# Recognition of a ubiquitin-like protein by a helical minibinder

The target was a ubiquitin-like protein from the fish group Clupeocephala, or possibly one domain of it: MTSQRDLDTVNLRLILVSGKTQDFTFSPNDSATDIARHVFENWPAGWEEESVSSPSILRLIFQGRFLHGNVTLGALKLPPGRTTVMHLVARETLPEPNSHGQRNREKTTESSCCLLL

The starting design was an 88-residue minibinder: NRRRRRRRRRLRRMFKMLLEMLDELEEDMYEIQELMQEAEGGSEEEEEEIERKLRRYRRKRRKYERMWKEFMEMWQEFLEEEEEERAA

All structures and binding outcomes described here came from computational prediction, and none was measured.

The site combined a largely hydrophobic strand surface, including target Ile15, Ile61, His87 and Val89, with neighboring loops. The binder's first helix placed Phe15, Leu19 and Leu22 against a stretch formed by target Val17, His87, Val89, Ile61 and Phe66. Its second helix contributed the aromatic rings of Tyr64, Trp68 and Trp75. Salt bridges joined binder Asp23 to target Arg91 and binder Glu65 to target Arg65.

Each candidate was made from, and compared with, the best design so far, called the baseline.

## The surface around target Ile61 and Phe66

The first candidate carried W68D, replacing a tryptophan on the second helix that lay against target Ile61, Gly64 and His87. When W68D was modeled, the complex was strongly destabilized, and the binder could not be placed reliably. Aspartate probably left this surface uncovered while bringing a charge to a spot where it would be poorly solvated. The mutation was discarded.

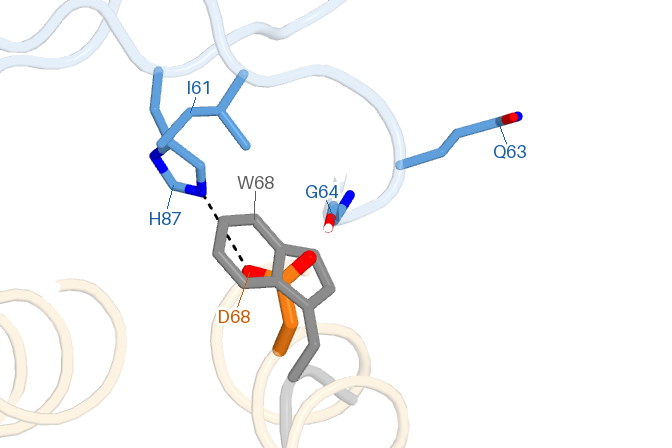
W68D is shown with the old side chain in gray, the new one in orange, and target Ile61, Gln63, Gly64 and His87 in blue. In every panel, a dashed line is a polar contact in that particular model; the discussion ignores those that don't recur across predictions.

E24A shortened a glutamate on the first helix that had no consistent partner on the target. Following this mutation, predicted binding was essentially unaltered. The alanine also made no steady contact, which suggested that the position mattered little to recognition. The pose shifted, bringing binder Tyr30 against target Pro97 and binder Arg61 against target Arg65, but the baseline stood.

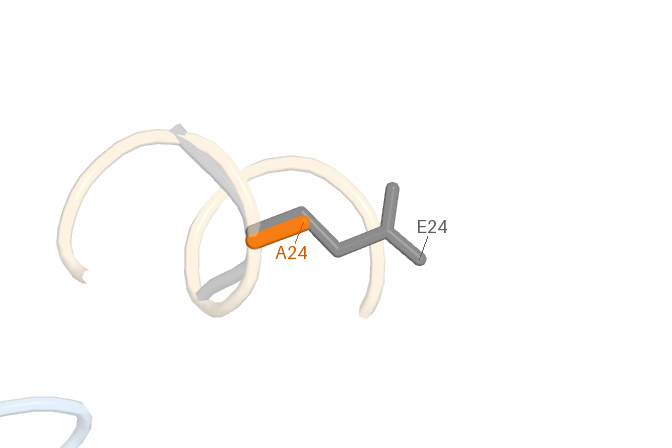
E24A is shown with the old binder laid onto the new pose and no target residue near enough to draw.

E26S altered another glutamate of the first helix, one that rested on target Phe66. In comparison to the baseline, this candidate showed a large loss of predicted affinity and was dropped. No dependable pose emerged. The methylene groups of glutamate can lie against an aromatic ring while its carboxylate stays in water, and serine was probably too short to do the same.

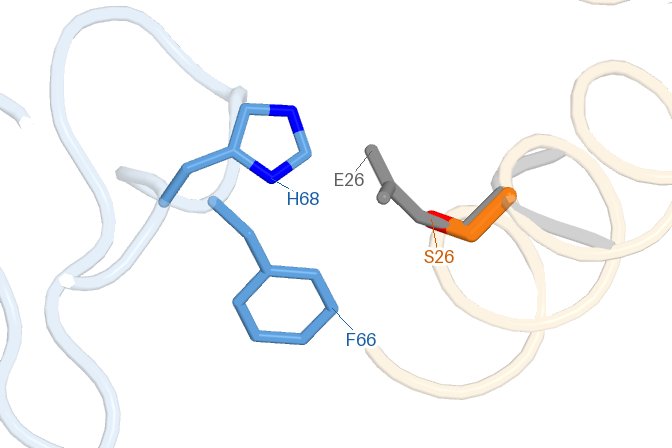
E26S is laid onto the earlier pose beside target Phe66 and His68.

L22F enlarged a leucine on the first helix that touched target Ile61 and Phe66. The mutation was predicted to be unfavorable for binding and was not kept. The binder's placement became uncertain, so the cause could only be inferred: a rigid phenyl ring may have fitted poorly where branched leucine had sat, although both are hydrophobic.

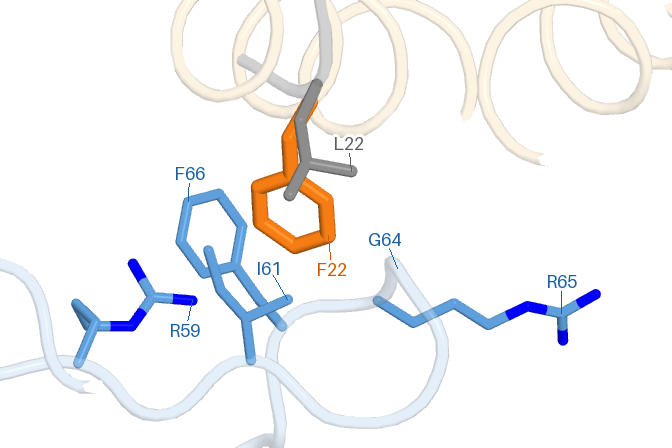
L22F is laid onto the earlier pose among target Arg59, Ile61, Gly64, Arg65 and Phe66.

The next candidate combined E26L, at the contact with target Phe66, and W68Q, at the contact with target Ile61, Gly64 and His87. When the pair was modeled, the complex was severely destabilized and had no well-defined arrangement. Loss of the aromatic ring was a plausible cause, given W68D, but neither mutation was tested alone. Both were discarded.

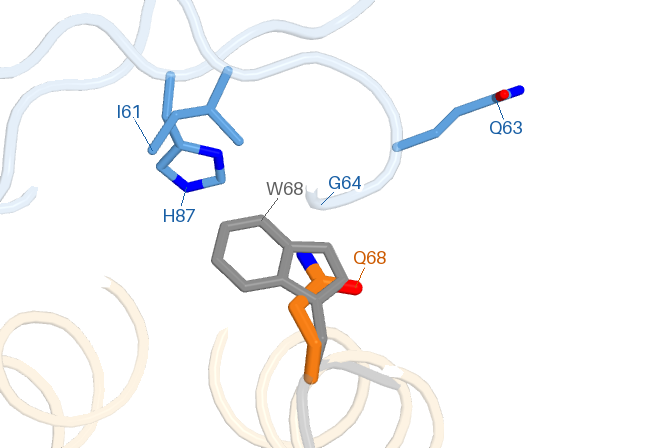
W68Q is laid onto the earlier pose beside target Ile61, Gln63, Gly64 and His87.

L22F was then paired with E26M, changing two binder residues that met target Phe66, with Leu22 also touching target Ile61. Following these mutations, computed binding was reduced, and the baseline was retained. In a shifted pose, binder Phe22 met target Phe66 and Leu115 but no longer Ile61, while binder Met26 lay against target Pro95 and Leu115. Binder Phe15, Leu19 and Tyr30 gained contacts with target Ile61, Phe66 and Glu96, respectively. However, binder Leu19 left target Val89, and binder Trp68 left target His87. The new contacts apparently did not make up for the original fit.

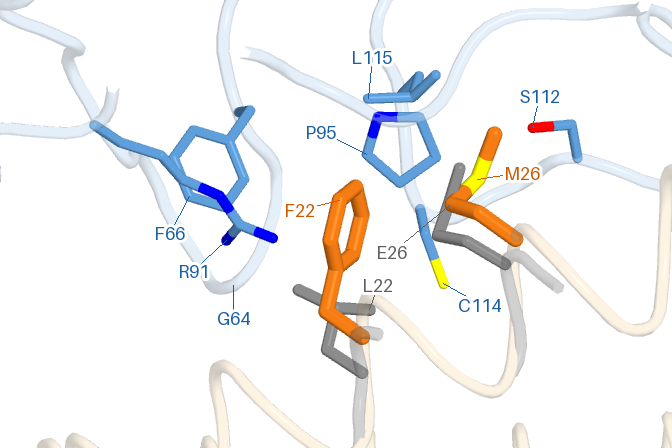
L22F and E26M are shown near target Phe66, Pro95 and Leu115, with the old binder laid onto the new pose.

Another candidate joined E20R, which reversed a charge on the first helix that had no steady partner, with L22A, which trimmed the leucine facing target Ile61 and Phe66. Relative to the baseline, it showed a large loss of computed affinity, gave no trustworthy pose and was rejected. Alanine may have left a gap in the hydrophobic interface, although an effect of the charge reversal could not be excluded.

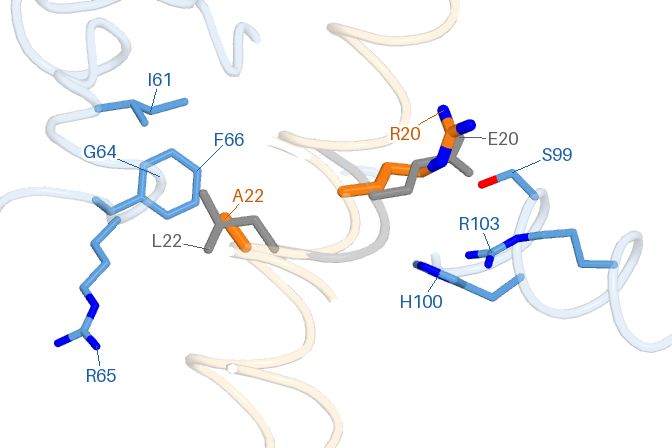
L22A and E20R are laid onto the earlier pose, with target residues including Ile61, Phe66, His100 and Arg103.

W68Y put a different aromatic ring in place of the tryptophan covering target Ile61, Gly64 and His87. It was predicted to be roughly neutral for binding and was not adopted. With a shift in pose, the tyrosine lay against target Gln63 and Gly64 and formed a hydrogen bond to target His87. Set beside the aspartate and glutamine variants, this suggested that a broad aromatic side chain mattered more than tryptophan itself.

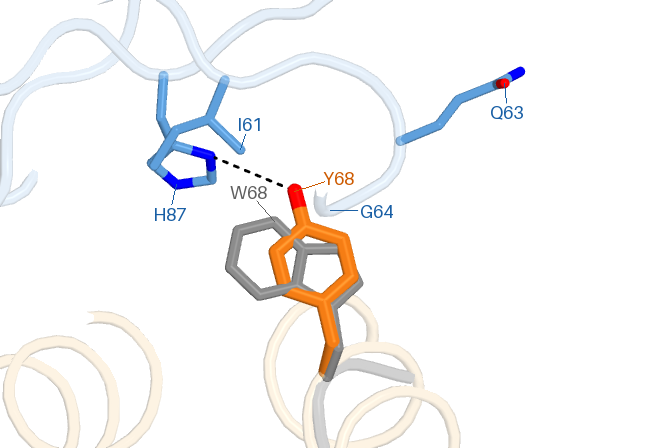
W68Y is shown beside target Ile61, Gln63, Gly64 and His87, with the old binder laid onto the new pose.

## The target loop at Val17 and Ser18

R12E reversed the charge of an arginine on the first helix that leaned on target Val17 and Ser18 and donated a hydrogen bond to the Ser18 backbone. When R12E was modeled, the stability of the complex was essentially unaffected, and the baseline stayed. Glutamate only grazed the two loop residues, so the arginine's charge and hydrogen bond appeared dispensable.

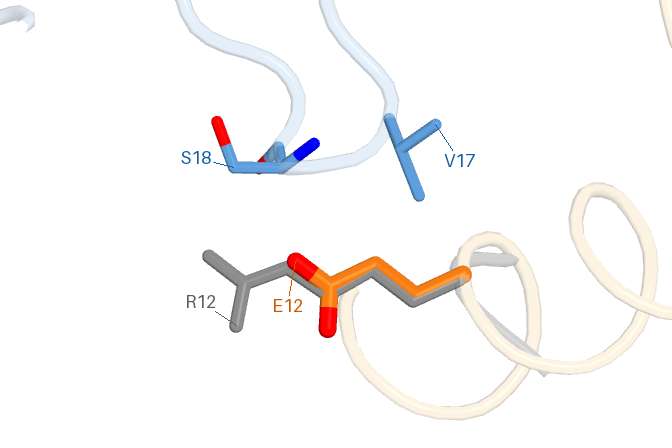
R12E is shown beside target Val17 and Ser18, with the old binder laid onto the new pose.

R12V replaced the same loop-contacting arginine and came together with L54Y, at a leucine of the second helix that had no regular target contact. Following the two mutations, predicted binding was enhanced, and both entered the baseline. In the adjusted pose, binder Val12 rested on target Ser18 and binder Tyr54 reached target Cys114. A compact side chain may have suited the loop, or the tyrosine may have added useful contact, but their contributions were not separated.

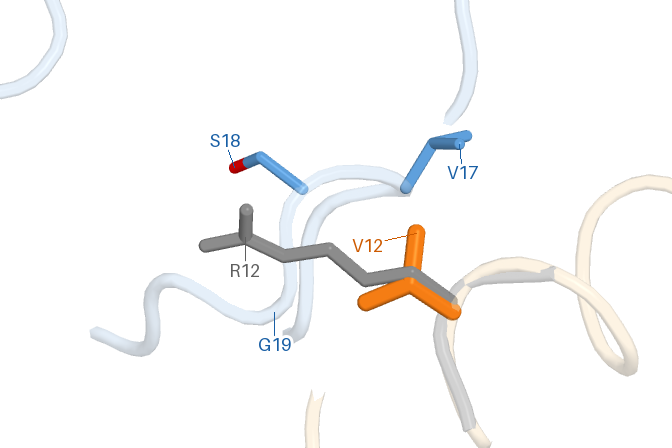
R12V is shown beside target Val17, Ser18 and Gly19, with the old binder laid onto the new pose.

## The strands at target Ile15 and Thr21, and the periphery

L79F changed a leucine late in the second helix that only brushed target Ile15 and Thr21. Compared with the baseline, the binder carrying L79F showed a large gain in predicted affinity, and the mutation was carried forward. The pose shifted, and the phenylalanine settled against target Arg13, Ile15, Thr21 and Val85. Its larger, flat side chain probably covered a patch that leucine could scarcely reach, made of hydrophobic residues and the nonpolar portions of arginine and threonine.

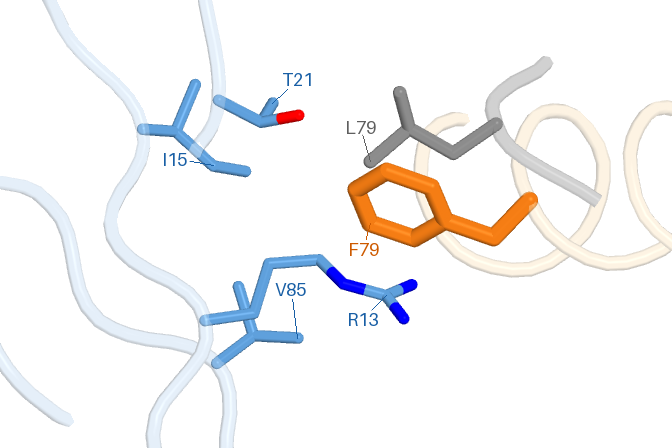
L79F is shown with target Arg13, Ile15, Thr21 and Val85.

Q33D introduced a negative charge at a glutamine of the first helix with no lasting target contact. It was about neutral for computed binding and was not retained. The aspartate likewise found no partner. As the pose moved, binder Gln37 met target Arg103 and binder Leu22 lost touch with target Ile61, changes that either offset each other or mattered little.

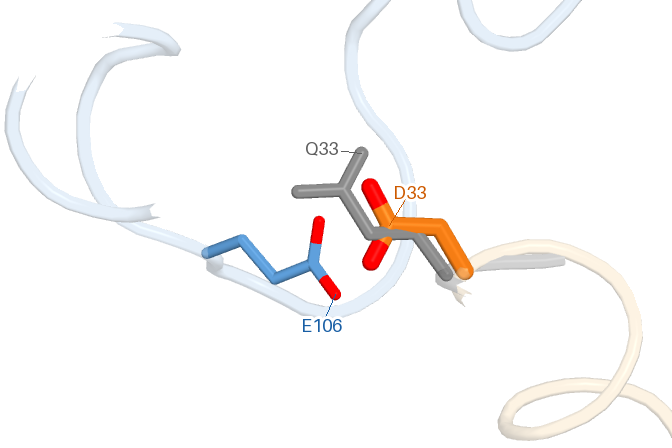
Q33D is shown near target Glu106, with the old binder laid onto the new pose.

F79Y added a hydroxyl to the ring lying on target Arg13, Ile15, Thr21 and Val85. When it was modeled, the complex was greatly destabilized, so phenylalanine was kept. Of those partners, the tyrosine retained only Thr21. The altered pose gave binder Arg8 a hydrogen bond to the target Ser18 backbone and put binder Met29 against target Leu117, without making good the loss. The patch probably offered the hydroxyl too little room, or no suitable partner to replace water.

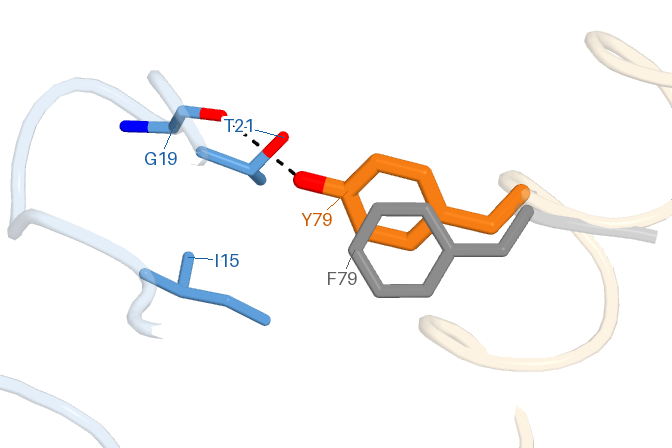
F79Y is shown beside target Ile15, Gly19 and Thr21, with the old binder laid onto the new pose.

## Target His87 and the neighboring loops

W68K replaced the tryptophan that, in this baseline, touched target Ile61, Gln63, Gly64 and His87. Following W68K, predicted binding was sharply reduced, no reliable pose was found, and the mutation was dropped. Since both charges had now fared badly here, the likely problem was the exchange of a flat ring for a charged group, whatever its sign.

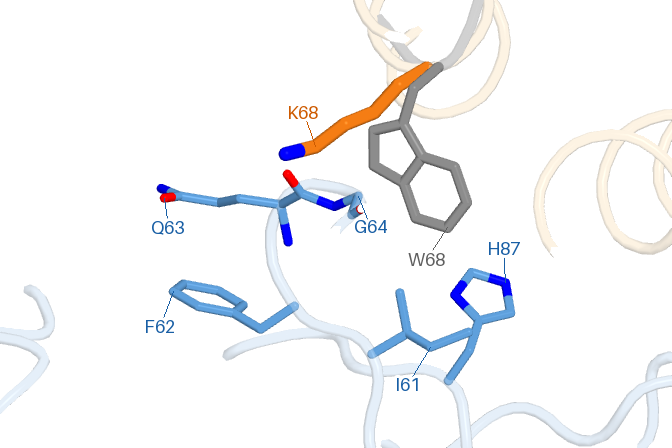
W68K is laid onto the earlier pose among target Ile61, Phe62, Gln63, Gly64 and His87.

F71Y added a hydroxyl to a phenylalanine of the second helix that lay against target His87. In comparison to the baseline, this candidate showed a gain in predicted affinity and became the new baseline. The tyrosine kept the packing and added a hydrogen bond to the same histidine, while binder Met72 lost its contact there as the pose shifted. The chemical change was the same as in F79Y, but here the hydroxyl had a polar partner, which probably explained the difference.

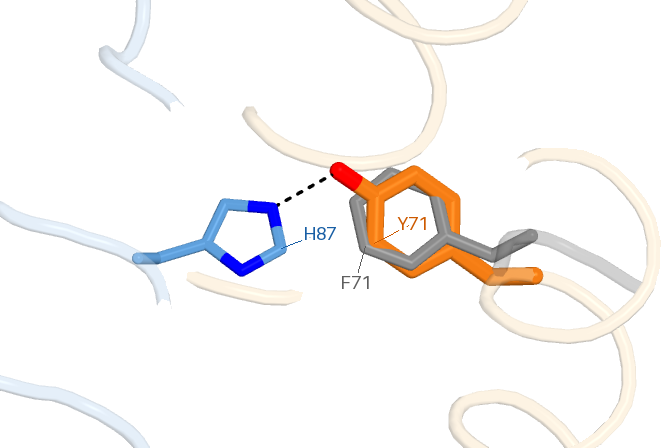
F71Y is shown with target His87.

V12W placed a bulky ring where the binder's valine met target Ser18. The mutation was computed to be unfavorable for binding, and valine stayed. In the shifted pose, tryptophan lay on target Val17 instead, and binder Lys16 lost its contact with that residue. Because long, flexible arginine and glutamate had been accommodated here, the breadth and rigidity of the indole were likelier causes than its length.

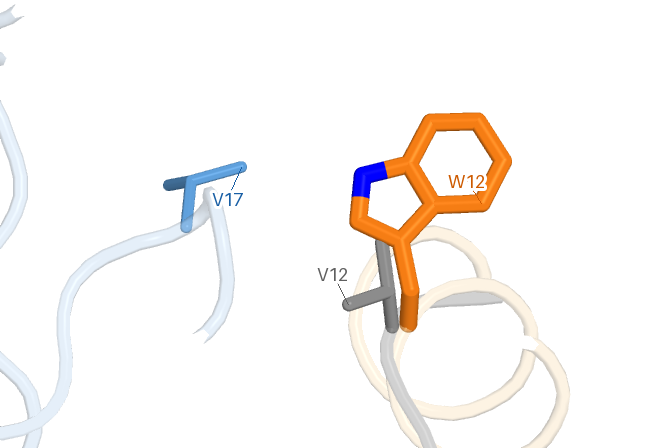
V12W is shown beside target Val17, with the old binder laid onto the new pose.

## The interface as a whole

The best design carried R12V, L54Y, F71Y and L79F. It was predicted to bind far better than the starting design, with a confidently modeled interface.

Its sequence was: NRRRRRRRRRLVRMFKMLLEMLDELEEDMYEIQELMQEAEGGSEEEEEEIERKYRRYRRKRRKYERMWKEYMEMWQEFFEEEEEERAA

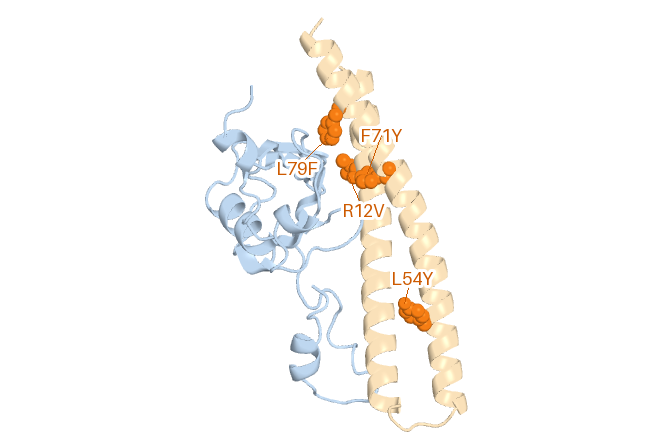
The final complex is shown with the target in pale blue, the binder in pale orange and the side chains that differ from the start as orange spheres.

The predictions favored aromatic residues along the binder's second helix, each matched to its surroundings. Position 68 called for tryptophan or tyrosine near target Gly64 and His87. Position 71 did better with a tyrosine able to hydrogen-bond to that histidine, whereas position 79 favored phenylalanine on the patch around target Ile15 and Val85. On the first helix, the models preferred Leu22 and Glu26 against target Phe66. Binder position 12 accepted several side chains, and positions 24 and 33 were indifferent to the mutations tried.

Binder Phe15, Tyr64 and Trp75, and the salt bridges from binder Asp23 and Glu65, remained in the final interface, but their importance was never tested. Binder Tyr54 was not among the final contacts, leaving its role uncertain.

The predictions argued against a charged side chain at binder position 68, a hydroxyl on the ring at 79, serine at 26, and bulky rings at 12 or 22. Shrinking Leu22 was also suspect, although it was never tried alone. Overall, they favored closely fitted nonpolar contacts across the target's strands, with polar groups added only where a partner was available.